A binder approaching the HPt domain-containing protein from Gammaproteobacteria faced a problem of mixed chemistry. On this largely helical site, charged and polar side chains lay among hydrophobic ones, and covering the nonpolar surface risked burying a charge without a partner.

Target sequence: MTENNAAAFDKNAFNTLLGSDDASSLSPLFDRALESLTQFVNADNFDYSQLEFDAHKLKTTCTQLGVKRLANVFLSLEHAAAQGDAARCDALIRMLKSEFAQIQDSLRRHSELLMREAKPSS

Starting nanobody (VHH) sequence: EVQLVESGGGVVQPGGSLRLSCAASGFTFSSYEMLWVRQAPGKGPEWVSSITNDGYFILYADSVKGRFTISRDNSKNTLYLQMNSLRPEDTALYYCARGPPFTDSPGGGSEQYSSQGTLVTVSS

Predicted starting complex, target first:
Amino acid sequence: MTENNAAAFDKNAFNTLLGSDDASSLSPLFDRALESLTQFVNADNFDYSQLEFDAHKLKTTCTQLGVKRLANVFLSLEHAAAQGDAARCDALIRMLKSEFAQIQDSLRRHSELLMREAKPSS
Amino acid sequence: EVQLVESGGGVVQPGGSLRLSCAASGFTFSSYEMLWVRQAPGKGPEWVSSITNDGYFILYADSVKGRFTISRDNSKNTLYLQMNSLRPEDTALYYCARGPPFTDSPGGGSEQYSSQGTLVTVSS
Repeated sequence: MTENNAAAFDKNAFNTLLGSDDASSLSPLFDRALESLTQFVNADNFDYSQLEFDAHKLKTTCTQLGVKRLANVFLSLEHAAAQGDAARCDALIRMLKSEFAQIQDSLRRHSELLMREAKPSS
Repeated sequence: EVQLVESGGGVVQPGGSLRLSCAASGFTFSSYEMLWVRQAPGKGPEWVSSITNDGYFILYADSVKGRFTISRDNSKNTLYLQMNSLRPEDTALYYCARGPPFTDSPGGGSEQYSSQGTLVTVSS
């Protein structure tokens, strides 16, 4: 059985993707990405006419943040929304809320780590 | 070429059970979400169930939840649907579909593919 934690959050993915280990450069980008994901997942309602475009954007955001399982759920949501499959969209949104709740603290801790490492610049 | 071949359909009485299989070839099965979709006579396609590439996330339409079980065997490139407590309204052509890839770049392969499906008829 593959280890579930190995696929949840890859803290090195963000640095590798951007080709940088400079915390001053990485911290604001990571924080903006995390905020975008948080705002979407915590929304009270979803505009189905925008859902495909929002899911597409957040799929990329999740890939950047190193949360591949969430990125795949957003990809599935993008496709379900493009097909007008409301039942599947609703099921996927419920899963996104549940899965984000499980990894939210790990992402916040990493954002705080990057911010701390950026502050003692020079 | 991508191929999806369904089997296991048939005629069954209400309350009965059937197990559908979907044999996949022509792509890396273990990289893709897989779906079951059904189409009743005179109706549009209806999503039934989904399972992610590694089996971690499983979803069901409310109409089948608690009665149907999706699973996959990545070593055999095969998707399954165990259908219990079948009802006349479950009568449909059932087919599997390939969803988007789990680990590929954004925008990776994502087409649904036509297949013949397997007919499930639930009647007394």

All structures and binding changes were computed by structure prediction rather than measured. Numbering is sequential along each chain and follows no antibody scheme.

In the starting design, the first lead, binder Glu33 hydrogen-bonded to target Ser76 and formed a salt bridge with target Arg88, against which binder Leu35 and Trp47 packed. Binder Asp54, Tyr56 and Phe57 gathered around target Arg69. Binder Leu59 covered target Ala91, Leu92 and Met95, while binder Pro100 met target Leu75, Ser76 and His79.

Round 1 swapped binder Tyr56 to Arg, which was predicted to make a far poorer binder than the current lead. The tyrosine had rested against target Arg69, and the variant could not be placed reliably. Setting one positive charge beside another was a plausible cause.

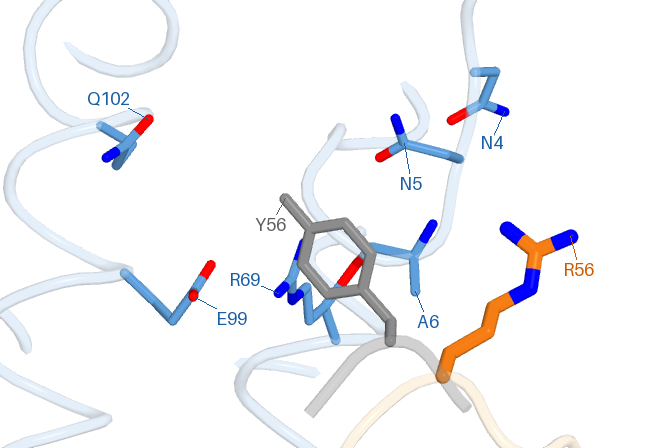
Tyr56 to Arg near target Arg69 and Glu99, with the old side chain gray, the new one orange and target residues blue. In every panel, a dashed line is a polar contact in that particular model; the text goes by what most predictions agree on, which may be fewer bonds.

In round 2, under Phe57 to Val, the binder's computed affinity moved downward. The ring had spanned target Arg69, Val73, Met95 and Glu99. No dependable pose emerged with valine, which was hydrophobic but probably too short to cover that patch.

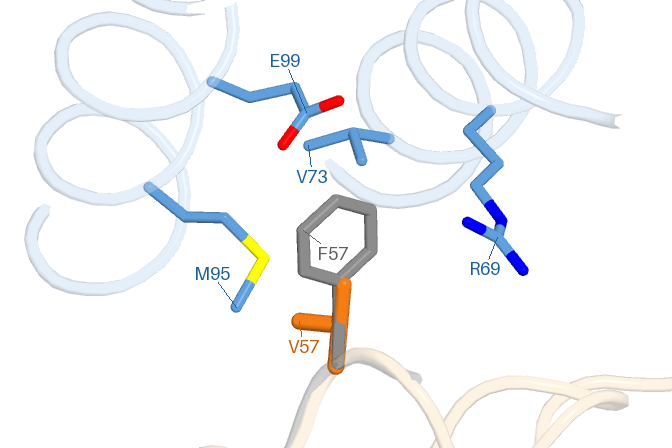
Phe57 to Val, laid onto the earlier pose beside target Arg69, Val73, Met95 and Glu99.

Round 3 changed binder Phe57 to Lys, and predicted binding trailed far behind the current lead. The variant's placement was uncertain. Although target Glu99 offered a possible partner, a positive charge probably sat badly beside target Arg69, Val73 and Met95.

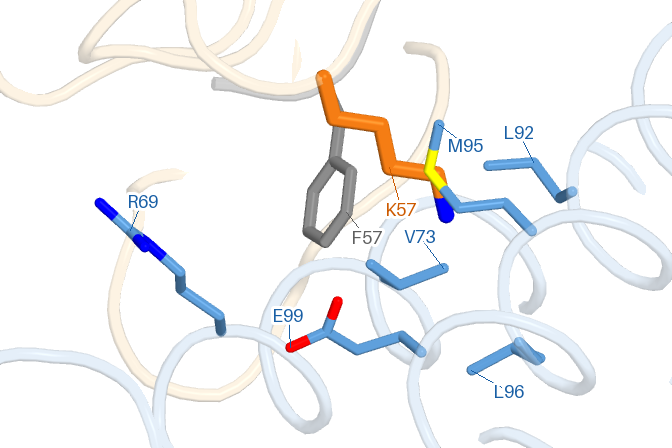
Phe57 to Lys, laid onto the earlier pose near target Arg69, Val73, Met95 and Glu99.

In round 4, binder Asp54 to Gly was predicted to leave a much weaker binder. The swap removed the carboxylate paired with target Arg69, and no convincing complex resulted. Both the lost charge and glycine's extra backbone freedom may have contributed.

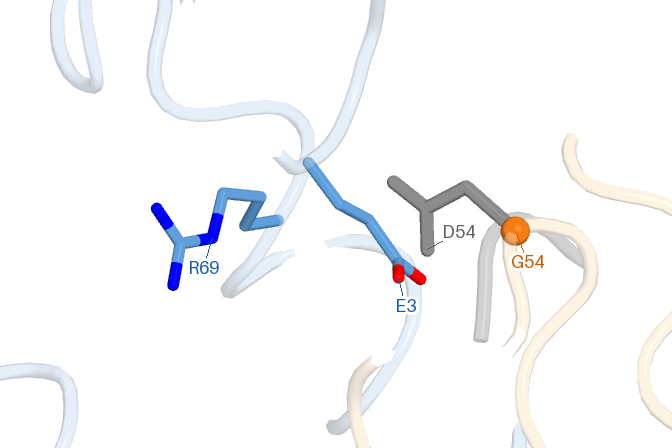
Asp54 to Gly beside target Glu3 and Arg69.

Under binder Leu35 to Glu, in round 5, modelled affinity fell sharply. Leucine had packed against target Arg88, whereas the variant found no settled pose. Since binder Glu33 already paired with that arginine, a second acid may have cost more to bury than it repaid.

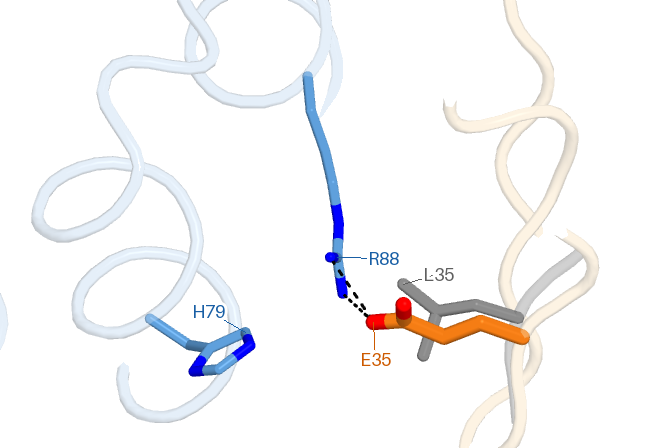
Leu35 to Glu near target His79 and Arg88.

Round 6 swapped binder Ser50 to Lys, and predicted binding fell far short of the current lead. Serine had only grazed target Arg88. The new geometry was unreliable, but a long, positive side chain could have both crowded and repelled that arginine.

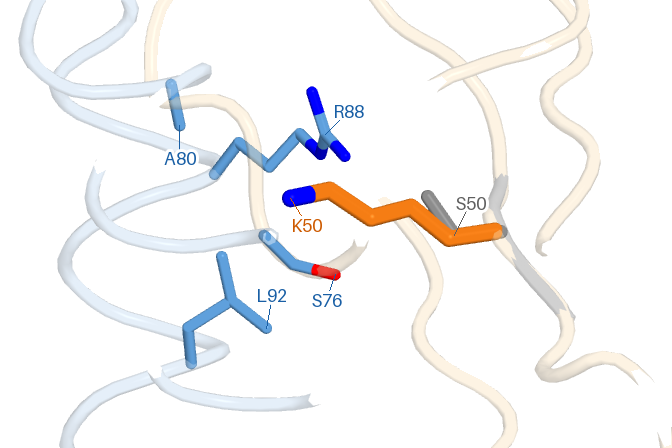
Ser50 to Lys, laid onto the earlier pose near target Ser76, Arg88 and Leu92.

Round 7 combined binder Ser50 to Asp with Phe57 to Trp, giving a poorer predicted binder. An acid replaced the serine near target Arg88, and a larger ring replaced the one against target Val73 and Met95. With two swaps and no trustworthy pose, neither could be singled out.

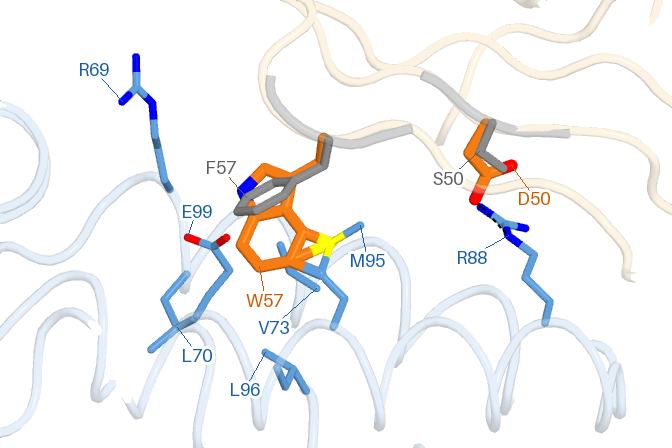
Ser50 to Asp and Phe57 to Trp with target Arg69, Val73, Arg88 and Met95.

In round 8, under binder Tyr56 to Leu and Phe57 to Asn, computed affinity declined. Both rings that had lain against target Arg69 were gone, and the binder's position became doubtful. Lost aromatic packing was a reasonable explanation, though each swap's share was unknown.

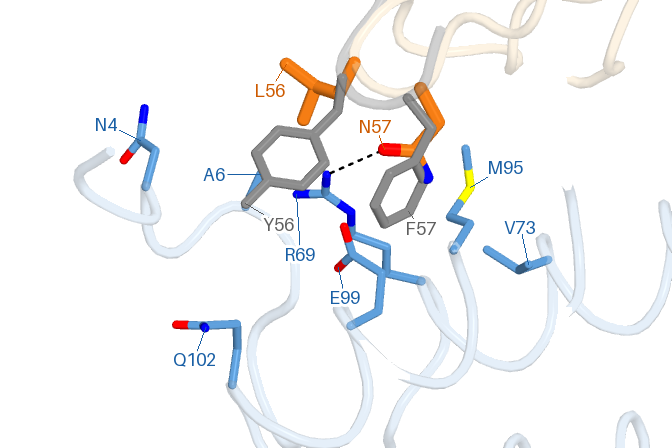
Tyr56 to Leu and Phe57 to Asn near target Arg69, Val73 and Met95.

Round 9 changed binder Phe102 to Met, and predicted binding far surpassed that of the current lead. Phenylalanine had scarcely reached target Asn72; methionine packed against it, and the pose shifted. A flexible chain perhaps fitted this polar surface better than a rigid ring. The variant became the current lead.

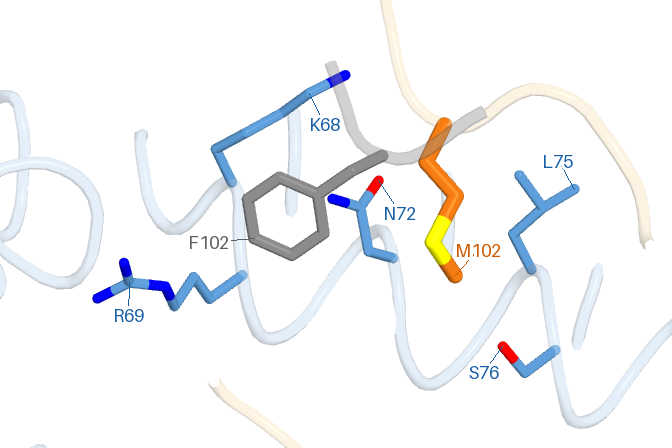
Phe102 to Met near target Lys68, Asn72 and Leu75.

In round 10, binder Ile58 to Val and Gln112 to Ser were predicted to make a better binder, and both were kept. Position 58 brushed target Met95 before and after, while position 112 made no lasting contact in either design. The contacts did not explain the gain.

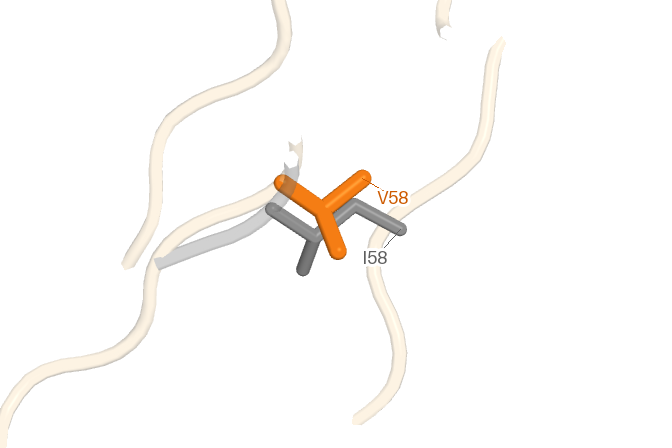
Ile58 to Val, with no target residue close enough to be drawn.

Under binder Thr52 to Phe, in round 11, modelled affinity moved upward. Threonine had lacked a steady contact, but the ring reached target Asn72, Val73, Ser76 and Leu92, probably filling unused, partly hydrophobic space. Meanwhile, target Arg69 lost its salt bridge with binder Asp54 and gained a hydrogen bond with binder Tyr56. The swap was carried forward.

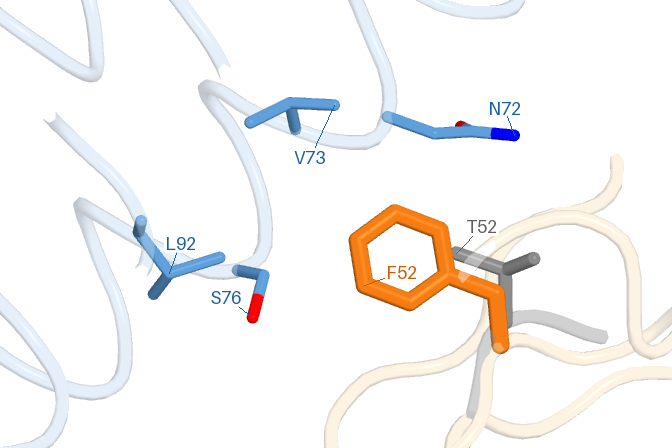
Thr52 to Phe among target Asn72, Val73, Ser76 and Leu92.

Round 12 paired binder Glu33 to Asp with Gly99 to Asp, and predicted binding lagged far behind the current lead. No secure pose was found. The shorter acid at position 33 may have failed to reach target Ser76 and Arg88, or the new aspartate may have intruded where glycine had skimmed target His79.

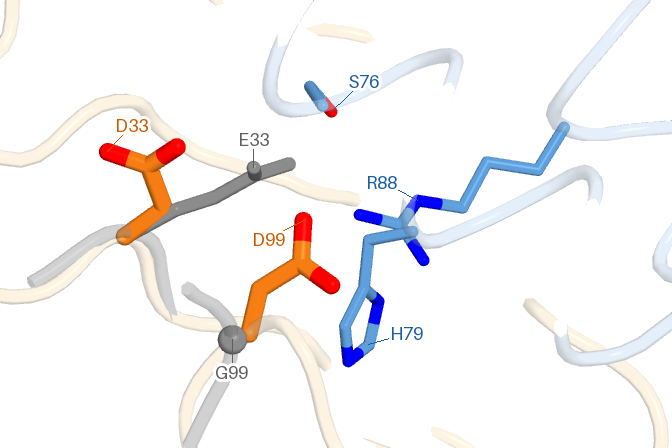
Glu33 to Asp and Gly99 to Asp, laid onto the earlier pose near target Ser76, His79 and Arg88.

In round 13, binder Phe57 to Ile left predicted binding about unchanged, and the current lead stayed. Isoleucine retained packing on target Arg69, Met95 and Glu99 but not Val73, and binder Tyr56 lost its hydrogen bond. Isoleucine may have been tolerated because it was larger than valine, or because binder Phe52 now also covered target Val73.

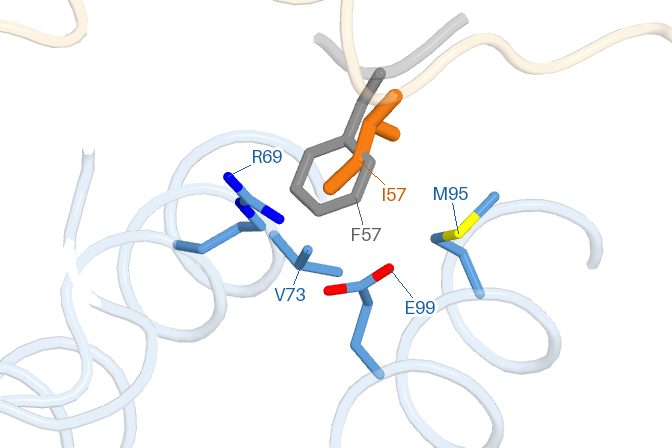
Phe57 to Ile beside target Arg69, Val73, Met95 and Glu99.

In round 14, under binder Pro100 to Arg and Met102 to Gly, computed affinity dropped. Arginine kept proline's packing on target His79 but lost Leu75, and glycine made only glancing contact with target Asn72 and Leu75. Binder Thr103 gained packing on target Ala71 and Asn72 and a backbone hydrogen bond to the latter, apparently too little compensation.

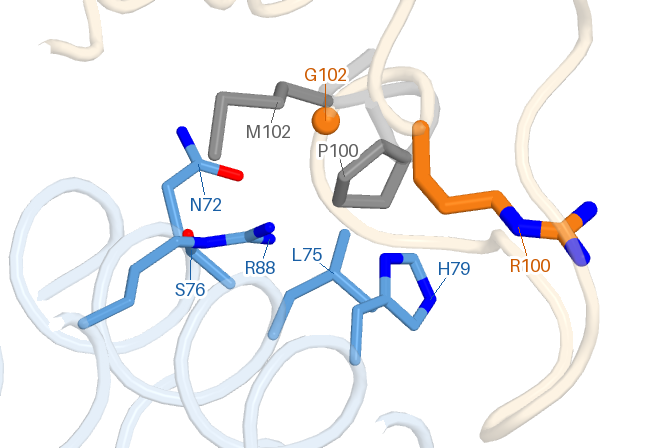
Pro100 to Arg and Met102 to Gly near target Asn72, Leu75 and His79.

Round 15 swapped binder Phe52 to Leu, and predicted binding trailed the current lead. Leucine still met target Asn72 and Val73 but lost Ser76 and Leu92, suggesting that the ring's breadth mattered. Target Arg69 traded its hydrogen bond with binder Tyr56 for the earlier salt bridge, and binder Met102 added packing on target Leu75.

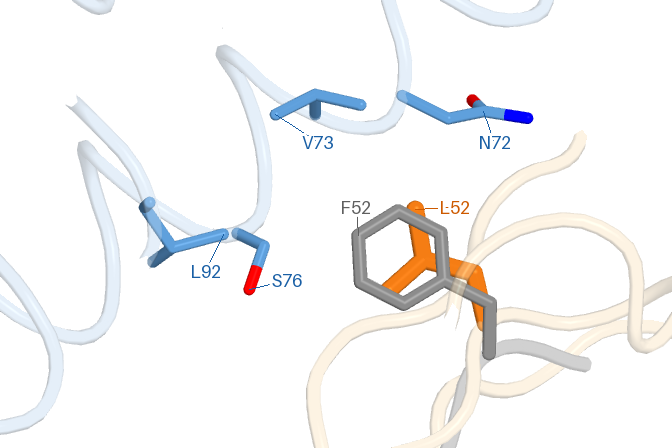
Phe52 to Leu among target Asn72, Val73, Ser76 and Leu92.

In round 16, binder Ser50 to Thr with Asn53 to Pro was predicted to give a poorer binder. Position 50 still only grazed target Arg88, position 53 lost its faint contact with target Asn72, and binder Asp54 regained its salt bridge. These contacts explained little, though proline might have strained the loop.

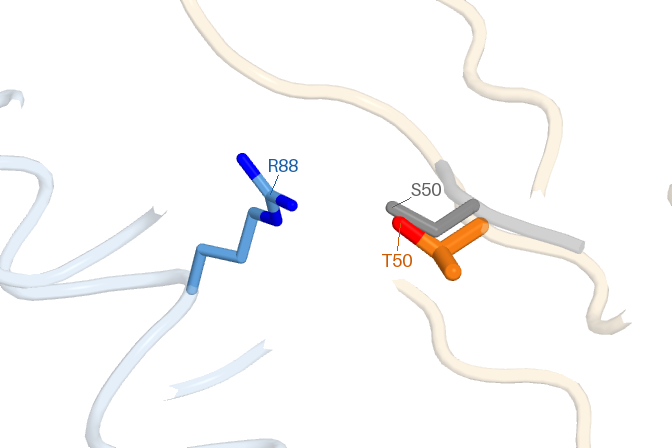
Ser50 to Thr beside target Arg88.

The best design of the series was that of round 11, predicted to bind far better than the start. It carried Thr52 to Phe, Ile58 to Val, Phe102 to Met and Gln112 to Ser.

Final sequence: EVQLVESGGGVVQPGGSLRLSCAASGFTFSSYEMLWVRQAPGKGPEWVSSIFNDGYFVLYADSVKGRFTISRDNSKNTLYLQMNSLRPEDTALYYCARGPPMTDSPGGGSESYSSQGTLVTVSS

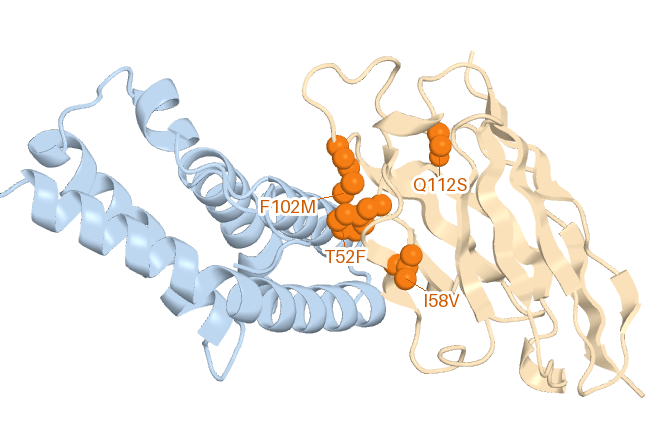
The final complex, with the target pale blue, the binder pale orange and side chains that differ from the start as orange spheres.

The predictions favored a binder that gave each of two target arginines both a polar partner and nonpolar cover. Binder Glu33, Leu35 and Trp47 served target Arg88, while binder Tyr56 and Phe57 served target Arg69. Between them, the hydrophobic surface suited a broad ring at binder position 52 and a sizeable nonpolar residue at 57, alongside Leu59. Methionine was preferred at binder position 102, against target Asn72. Binder Pro100 covered target Leu75 and His79, and binder Asp62 paired with target Arg94, although binder Lys65 left a like charge nearby.

The predictions disfavored positive charges at binder positions 50, 56 and 57, an acid at 35, leucine at 52 and valine at 57. Glycine at 54 also fared badly, even though the best design did without that position's salt bridge. They favored keeping the polar partners in place and covering the surface between them with well-fitted hydrophobic side chains.